Q: The target is a head-closure protein, or possibly one domain of it: MQKIDTIVPKTQQLIWLNRNRMTKVLASSKRASNGALIVQQVKIPVGHAIEVGTLDGWMTRADFEALRTHNETTLSDFTLTLGSDVMQVIWDNISGIAIAGDDLYTLADGDETLTNVTMKFLTV

The starting design is a 66-residue minibinder: SEYEELAREFLDEEEARLVMRLLRRGLRRRPRAIRRILRQGSREELKIFFEQVLAEAERREARAAQ

Predicted complex (target, then binder):
């Protein structure tokens, strides 16, 4: 089951887009005067980017607008459920637009069906 | 077309023709999304989709008549 806080999208076509591209370690390096590479590493405890989307799947306008309203009104953390993966997150409003999508038919006054929906979150 | 035949499994002839007006536009604009939805959707997913598309098509037909 896919669930954003209390919102359960009707179509259930969300994919965790960056599941296989996440890093939980920050690393930096410098060269010592003798040429040795000095590496410093630390685990990132929270604030991991979670990217979720439909790709070629679809979402209803009703669900998209409910999620857009949630983004605009819920500034605290909430539970994100993607099947068996359950995470505590906030919307990622830092790196640009946190929720976006495309009209399936590109009608002038907006479609009731969207595709290529994207949502961005940060773990807390 | 095969998509109109698929629509007829959920909708009557008049409804399917109305829906196909939007779906043909979608095939021009978002062909991969439309094909993914129609070819890989479960029967339950397709029912939801066609009900959604029909409601949108009917709303737009009513607006055009004003």
């Amino acid at each position: 089951m896919q669930k954003i806080d209390t919102i359960v999208p009707k179509t259930q076509q969300l994919i965790w887009l960056n599941r296989n591209r996440m890093t939980k370690v920050l690393a930096s390096s410098k060269r010592a005067s003798n040429g040795a590479l000095i590496v410093q590493q630390v685990k990132i405890p929270v604030g991991h980017a979670i990217e979720v989307g439909t790709l070629d799947g679809w979402m209803t306008r009703a669900d998209f607008e409910a999620l857009r309203t949630h983004n605009e009104t819920t500034l605290s953390d909430f539970t994100l459920t993607l099947g068996s993966d359950v995470m505590q997150v906030i919307w990622d409003n830092i790196s640009g637009i946190a929720i976006a999508g495309d009209d399936l038919y590109t009608l002038a006054d907006g479609d009731e069906t969207l595709t290529n929906v994207t949502m961005k979150f940060l773990t807390v | 077309s095969e998509y109109e035949e698929l629509a007829r499994e959920f909708l009557d002839e008049e409804e399917a023709r109305l829906v196909m007006r939007l779906l043909r536009r979608g095939l021009r604009r978002r062909p991969r999304a439309i094909r993914r939805i129609l070819r890989q959707g479960s029967r339950e997913e397709l029912k939801i989709f066609f009900e959604q598309v029909l409601a949108e098509a009917e709303r737009r037909e009513a607006r055009a008549a004003q």

Where do they meet?

A: On the target's loops. Binder helices 2, 3 and 4 cover target Trp58, Leu104, Tyr105 and Leu107, while binder arginines pair with target Asp102, Asp109 and Glu112. All structures and binding effects here are computed, not measured.

Q: As a first step, does R36Y/F49L improve complementarity with the target?

A: No, predicted binding worsens. Binder Tyr36 keeps the arginine's contact with target Asp56 and adds Gly57. Binder Phe49 spans target Trp58 and Leu104, whereas leucine reaches only Trp58, which may leave this hydrophobic patch underfilled. The starting sequence remains the working design.

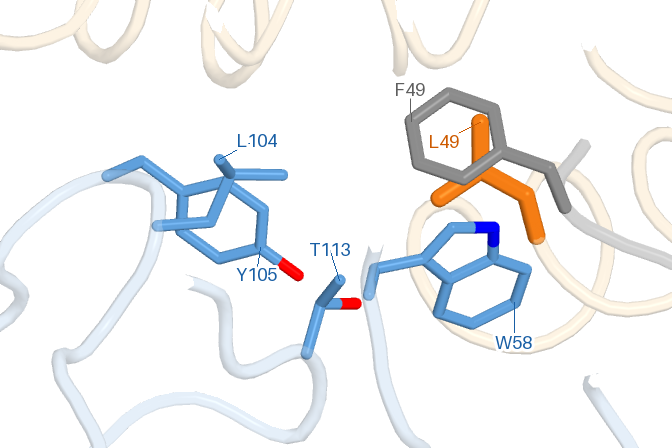
F49L near target Trp58 and Leu104, with the old side chain gray, the new one orange and target residues blue. Only one of the repeated predictions is pictured each time, with dashes for its possible hydrogen bonds; the text follows the consensus of the predictions, so the two can differ.

Q: Does the L23A/R63E variant lose affinity?

A: Yes, predicted affinity falls sharply, and no reliable pose emerges. Binder Leu23 only grazes target Tyr105, but binder Arg63 forms a salt bridge with target Asp109. Glutamate could turn that attraction into repulsion.

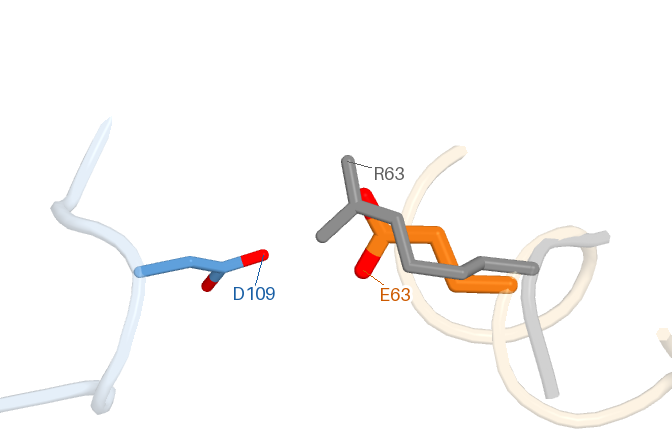
R63E beside target Asp109, overlaid on the earlier design's pose.

Q: Does E45V/R60Y strengthen the binder's hold?

A: No, modelled binding gets weaker. Binder position 45 trades a glancing contact with target Gln13 for packing against Trp58. Binder Tyr60 still meets target Leu107 but loses the arginine's salt bridge to Asp109 and hydrogen bond to the Gly110 backbone, perhaps outweighing the new packing.

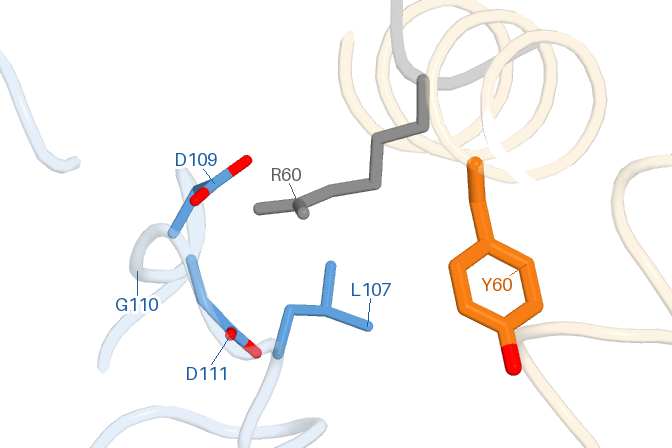
R60Y with target Leu107, Asp109 and Gly110.

Q: Does R25P/E56D make a better fit?

A: No, predicted binding is far worse, with no dependable pose. Binder Arg25 hydrogen-bonds to the backbone of target Tyr105 and Thr106, and binder Glu56 to that of target Glu112. Proline cannot replace the arginine's bonds and may distort helix 2, while aspartate keeps the charge on a shorter side chain. Their effects aren't separated here.

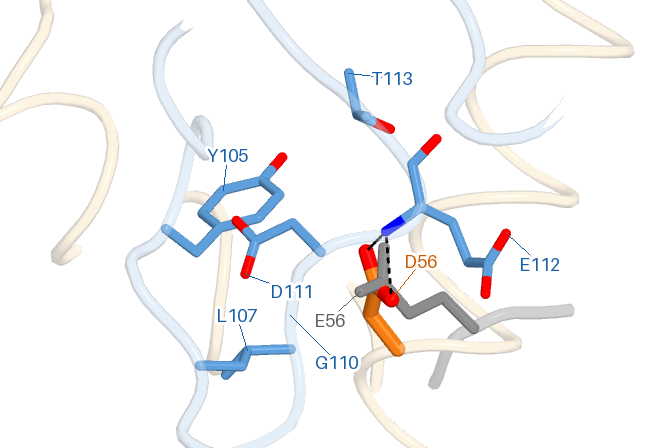
E56D among target Tyr105, Asp111 and Glu112.

Q: Does R36L/E56F cost affinity?

A: Yes, a large loss is predicted, and the binder's placement becomes uncertain. Leucine removes a positive charge beside target Asp56. Phenylalanine cannot make the glutamate's hydrogen bond to target Glu112 and may crowd that loop.

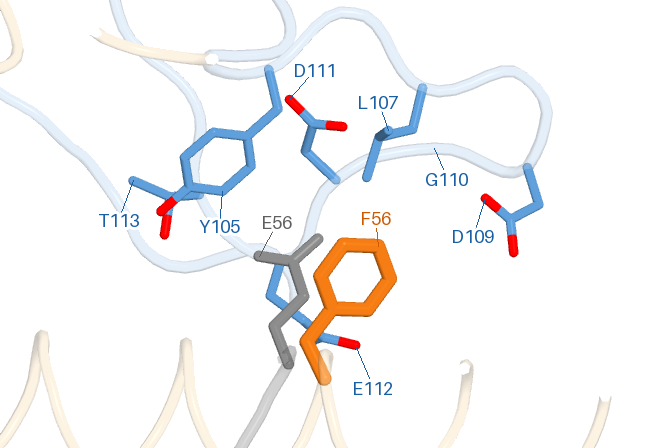
E56F beside target Tyr105, Leu107 and Glu112.

Q: Does I48V/F49P tighten the grip?

A: No, computed binding is much weaker, without a convincing pose. Binder Ile48 rests against target Lys10 and Trp58, and binder Phe49 against target Trp58 and Leu104. Both replacements offer less hydrophobic surface, and proline probably disrupts helix 4.

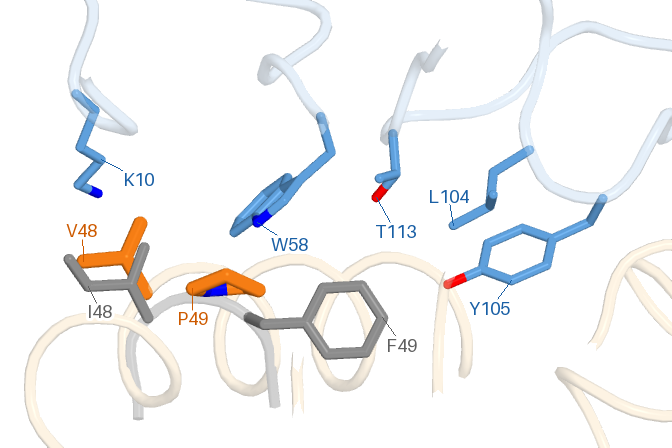
I48V and F49P overlaid on the earlier pose, near target Lys10, Trp58 and Leu104.

Q: Does A33R/Q52T improve complementarity?

A: No, predicted binding worsens greatly, and no clear pose remains. Binder Ala33 sits against target Asp56 and Thr115, where arginine may not fit. Threonine, branched close to the backbone, may also be a poor stand-in for binder Gln52, which touches target Trp58 and bonds to the Glu112 backbone.

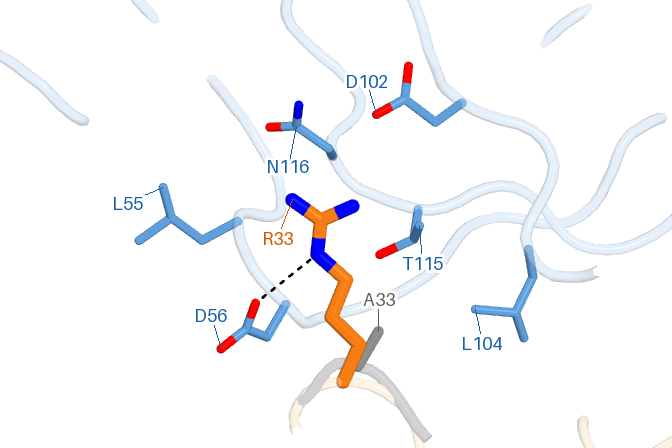
A33R near target Asp56, Asp102 and Thr115.

Q: Does the A33Y/R59H variant lose affinity?

A: Yes, the expected loss is large, and the pose is unresolved. Tyrosine again puts bulk where binder Ala33 lies close to the target, and histidine is unlikely to preserve binder Arg59's salt bridge with target Glu112.

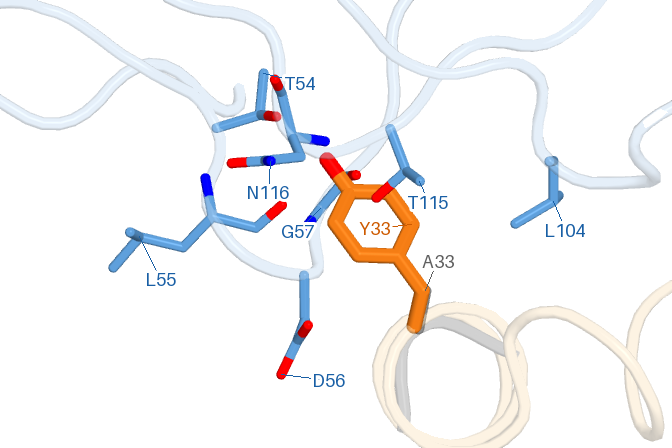
A33Y overlaid on the earlier pose, with target Asp56, Leu104 and Thr115.

Q: Does R25A/R60S strengthen the hold?

A: No, modelled binding is far weaker, with no trustworthy pose. Both binder arginines lie against target Leu107 and donate hydrogen bonds to its loop's backbone, and Arg60 also pairs with target Asp109. Such short replacements probably cannot reach those partners.

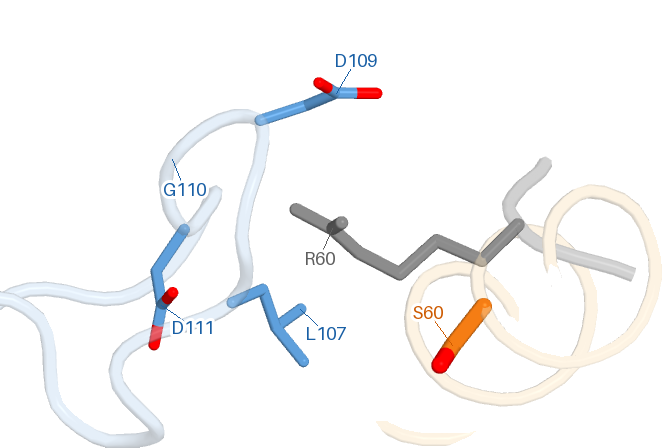
R60S facing target Leu107, Asp109 and Gly110.

Q: Does L22K/V53M suit the interface better?

A: No, predicted binding is much worse, and the binder cannot be placed reliably. Binder Leu22 covers target Tyr105 and Leu107, and binder Val53 meets the same tyrosine. Lysine may bury a charge there, while methionine may crowd the ring.

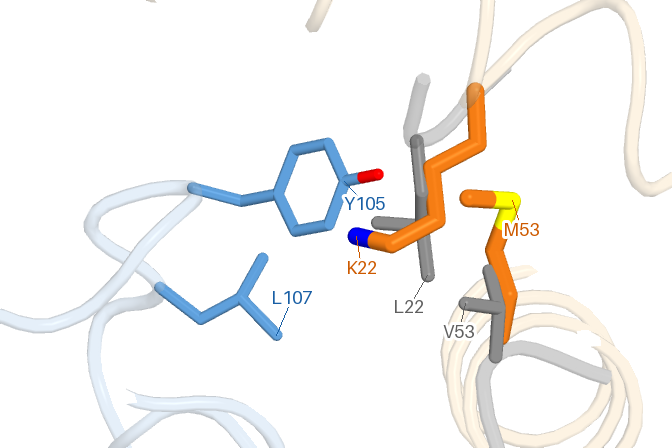
L22K and V53M beside target Tyr105 and Leu107.

Q: Does Q52Y/E56Y give up affinity?

A: Yes, computed affinity drops steeply. Binder Tyr52 gains target Thr60, and binder Tyr56 gains target Leu107 and a bond to the Gly110 backbone. However, both original hydrogen bonds to target Glu112 disappear, and binder Leu22, Arg29 and Val53 each lose packing, suggesting that the rings displace their neighbours.

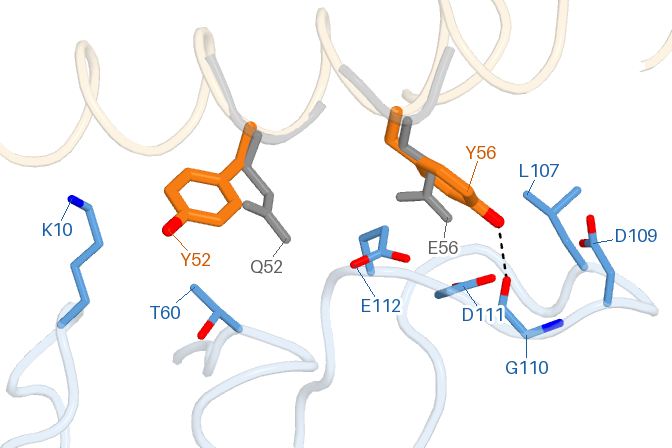
Q52Y and E56Y with target Thr60, Leu107, Gly110 and Glu112.

Q: Does I48M/E56T make the binder hold more firmly?

A: No, predicted binding weakens. Binder Met48 keeps target Lys10 and Trp58 and adds Thr11. Binder Thr56, though, only brushes target Leu107 and Glu112, and losing the glutamate's packing and hydrogen bond may be the greater effect.

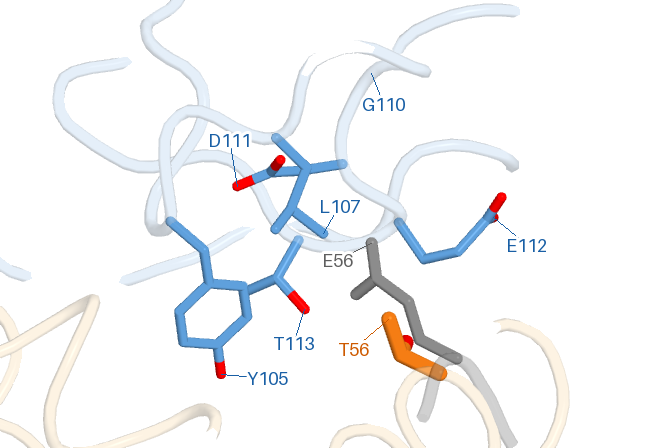
E56T near target Tyr105, Leu107 and Glu112.

Q: Does R30H/R59E improve complementarity?

A: Yes, predicted binding improves, and this becomes the working design. Like the arginine, binder His30 nestles against target Asp102, Leu104 and Thr115 and bonds to the Asp103 backbone. The salt bridge to Asp102 goes, as does binder position 59's bridge to target Glu112, so the contacts don't explain the gain.

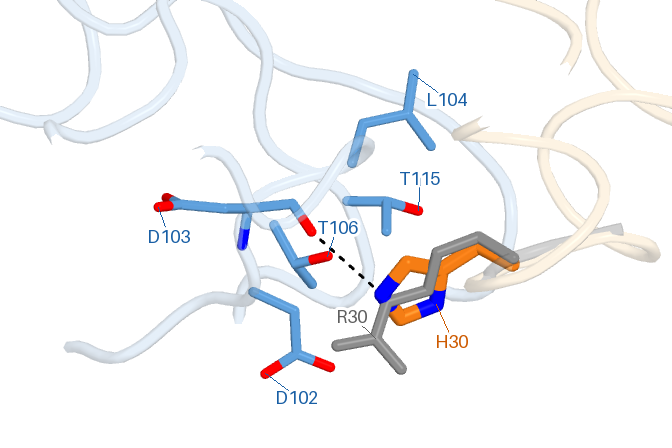
R30H among target Asp102, Asp103, Leu104 and Thr115.

Q: Does adding R8E/R25P lose affinity?

A: Yes, modelled affinity falls, so the pair is dropped. Binder position 8 has no lasting target contact either way. Binder Pro25 merely grazes target Tyr105, making the arginine's lost packing and backbone bonds the likelier cause.

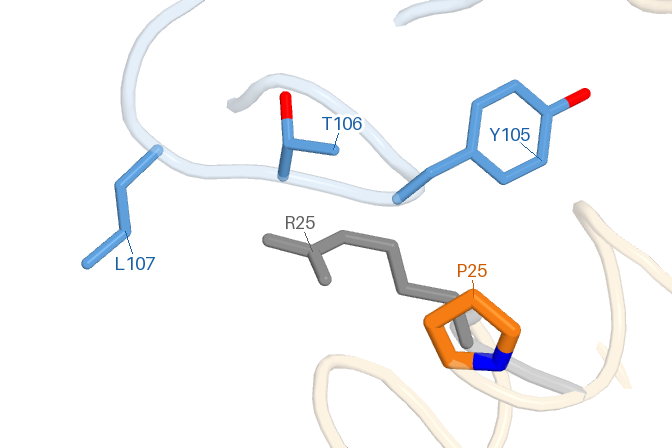
R25P beside target Tyr105, Thr106 and Leu107.

Q: Does L22I/Q52N strengthen the hold?

A: No, predicted binding stays roughly where it was, and the working design stands. Binder Ile22 covers target Tyr105 and Leu107 as leucine does. Binder Asn52 stays against target Trp58, while its hydrogen bond moves from the Glu112 backbone to Thr113.

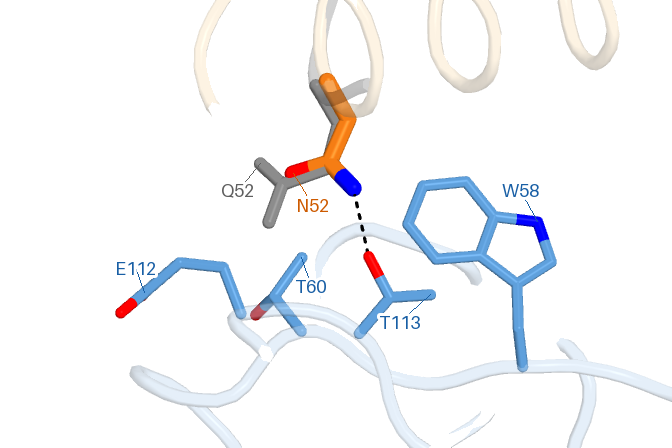
Q52N with target Trp58, Glu112 and Thr113.

Q: Does G26D/E45Q make a better fit?

A: No, computed binding is far worse, and no pose can be trusted. Binder Gly26 lies just within reach of target Leu104 and Tyr105, so aspartate may push a charge against that hydrophobic patch. Binder Glu45 only skims target Gln13, and glutamine looks like the milder mutation.

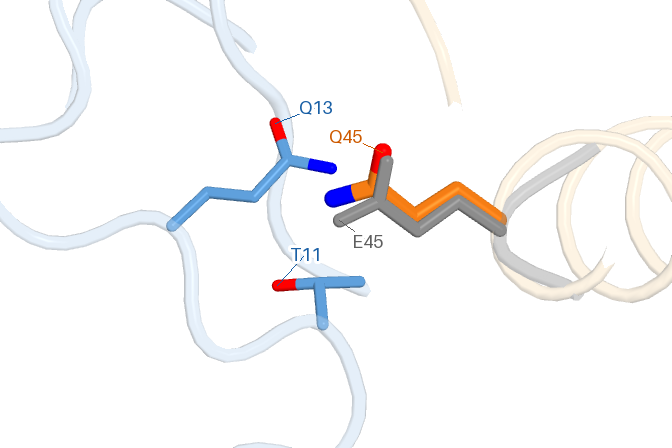
E45Q overlaid on the earlier pose, near target Thr11 and Gln13.

Q: Does the Q52N/V53A variant lose affinity?

A: No, it gains predicted affinity, and both mutations are kept. Binder Asn52 again bonds to target Thr113, while binder position 53 scarcely meets target Tyr105 before or after. Binder Glu56 gains target Leu107, though binder Arg60 loses its salt bridge. Alanine may let helix 4 settle better, but it isn't tested alone.

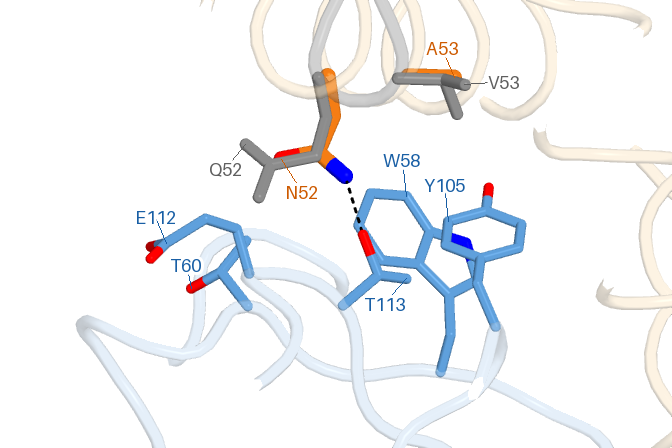
Q52N and V53A with target Trp58, Tyr105 and Thr113.

Q: Does G41D/E56D strengthen how the binder holds onto the target?

A: Yes, modelled binding strengthens, and both mutations join the working design. Binder position 41, in a loop, makes no persistent target contact with either residue. Binder Asp56 keeps the glutamate's packing against target Tyr105, Leu107, Asp111 and Glu112 and its bond to the Glu112 backbone, although it sits close to like charges. Binder positions 52 and 56 both lose their bonds to target Thr113. In return, binder Leu23 and Arg29 meet target Tyr105, and binder Gln40 bonds to target Gln13, so the shorter side chain may allow a closer approach.

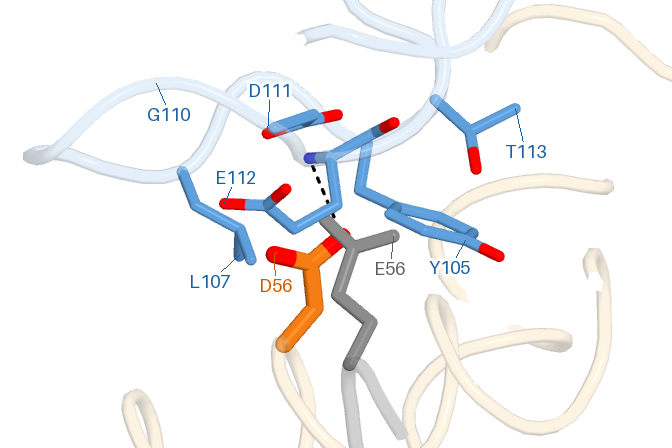
E56D with target Tyr105, Leu107, Asp111 and Glu112.

Q: Does H30L/R63N improve complementarity?

A: No, predicted binding worsens greatly, and the pose becomes uncertain. Binder His30 bonds to the backbone of target Asp103, which a leucine side chain cannot do. Binder Arg63 touches target Ala108 and pairs with Asp109, and the shorter, neutral asparagine cannot keep that salt bridge. Either loss could contribute.

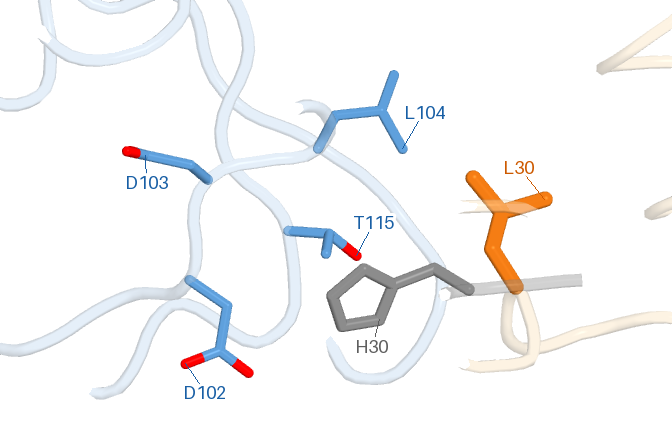
H30L among target Asp102, Asp103, Leu104 and Thr115.

Q: Which design comes out best overall?

A: The one carrying R30H/G41D/Q52N/V53A/E56D/R59E: SEYEELAREFLDEEEARLVMRLLRRGLRRHPRAIRRILRQDSREELKIFFENALADAEEREARAAQ

It is predicted to bind far better than the starting design, and its interface is modelled with confidence.

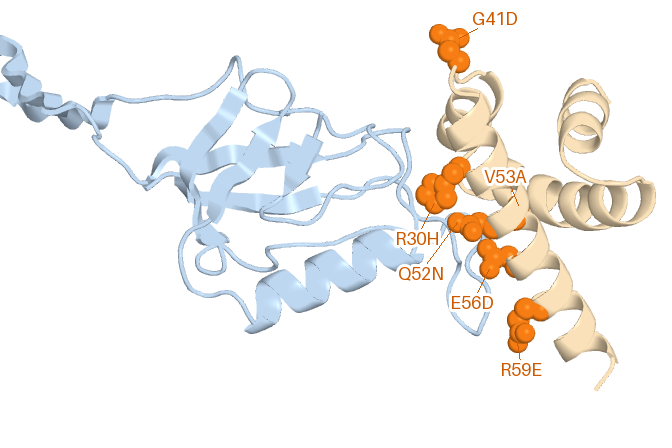
The final complex, with the target pale blue, the binder pale orange and side chains that differ from the start as orange spheres.

Q: What does this target want from a binder?

A: The predictions favor hydrophobic cover for its loops, edged with hydrogen bonds to their backbone. Since the mutations come in pairs, each position's preference is an inference. Binder Phe49, Ile48, Ile37 and Ile34 cover target Trp58 and Leu104, while leucine or isoleucine at binder position 22 covers target Tyr105 and Leu107.

Around that core, the favored binder residues are Arg25 and His30 for backbone bonds, an amide at 52, an acid at 56, and Arg60 and Arg63 facing the loop that holds target Asp109. Binder positions 26, 33 and 53 appear to do best when small.

The predictions disfavor proline in the contacting helices, a charge at binder position 22 or 26, bulk at 33, and aromatic rings at 52 and 56. Not every salt bridge needs keeping, since those from binder positions 30, 59 and 60 all vanish in steps that improve predicted binding.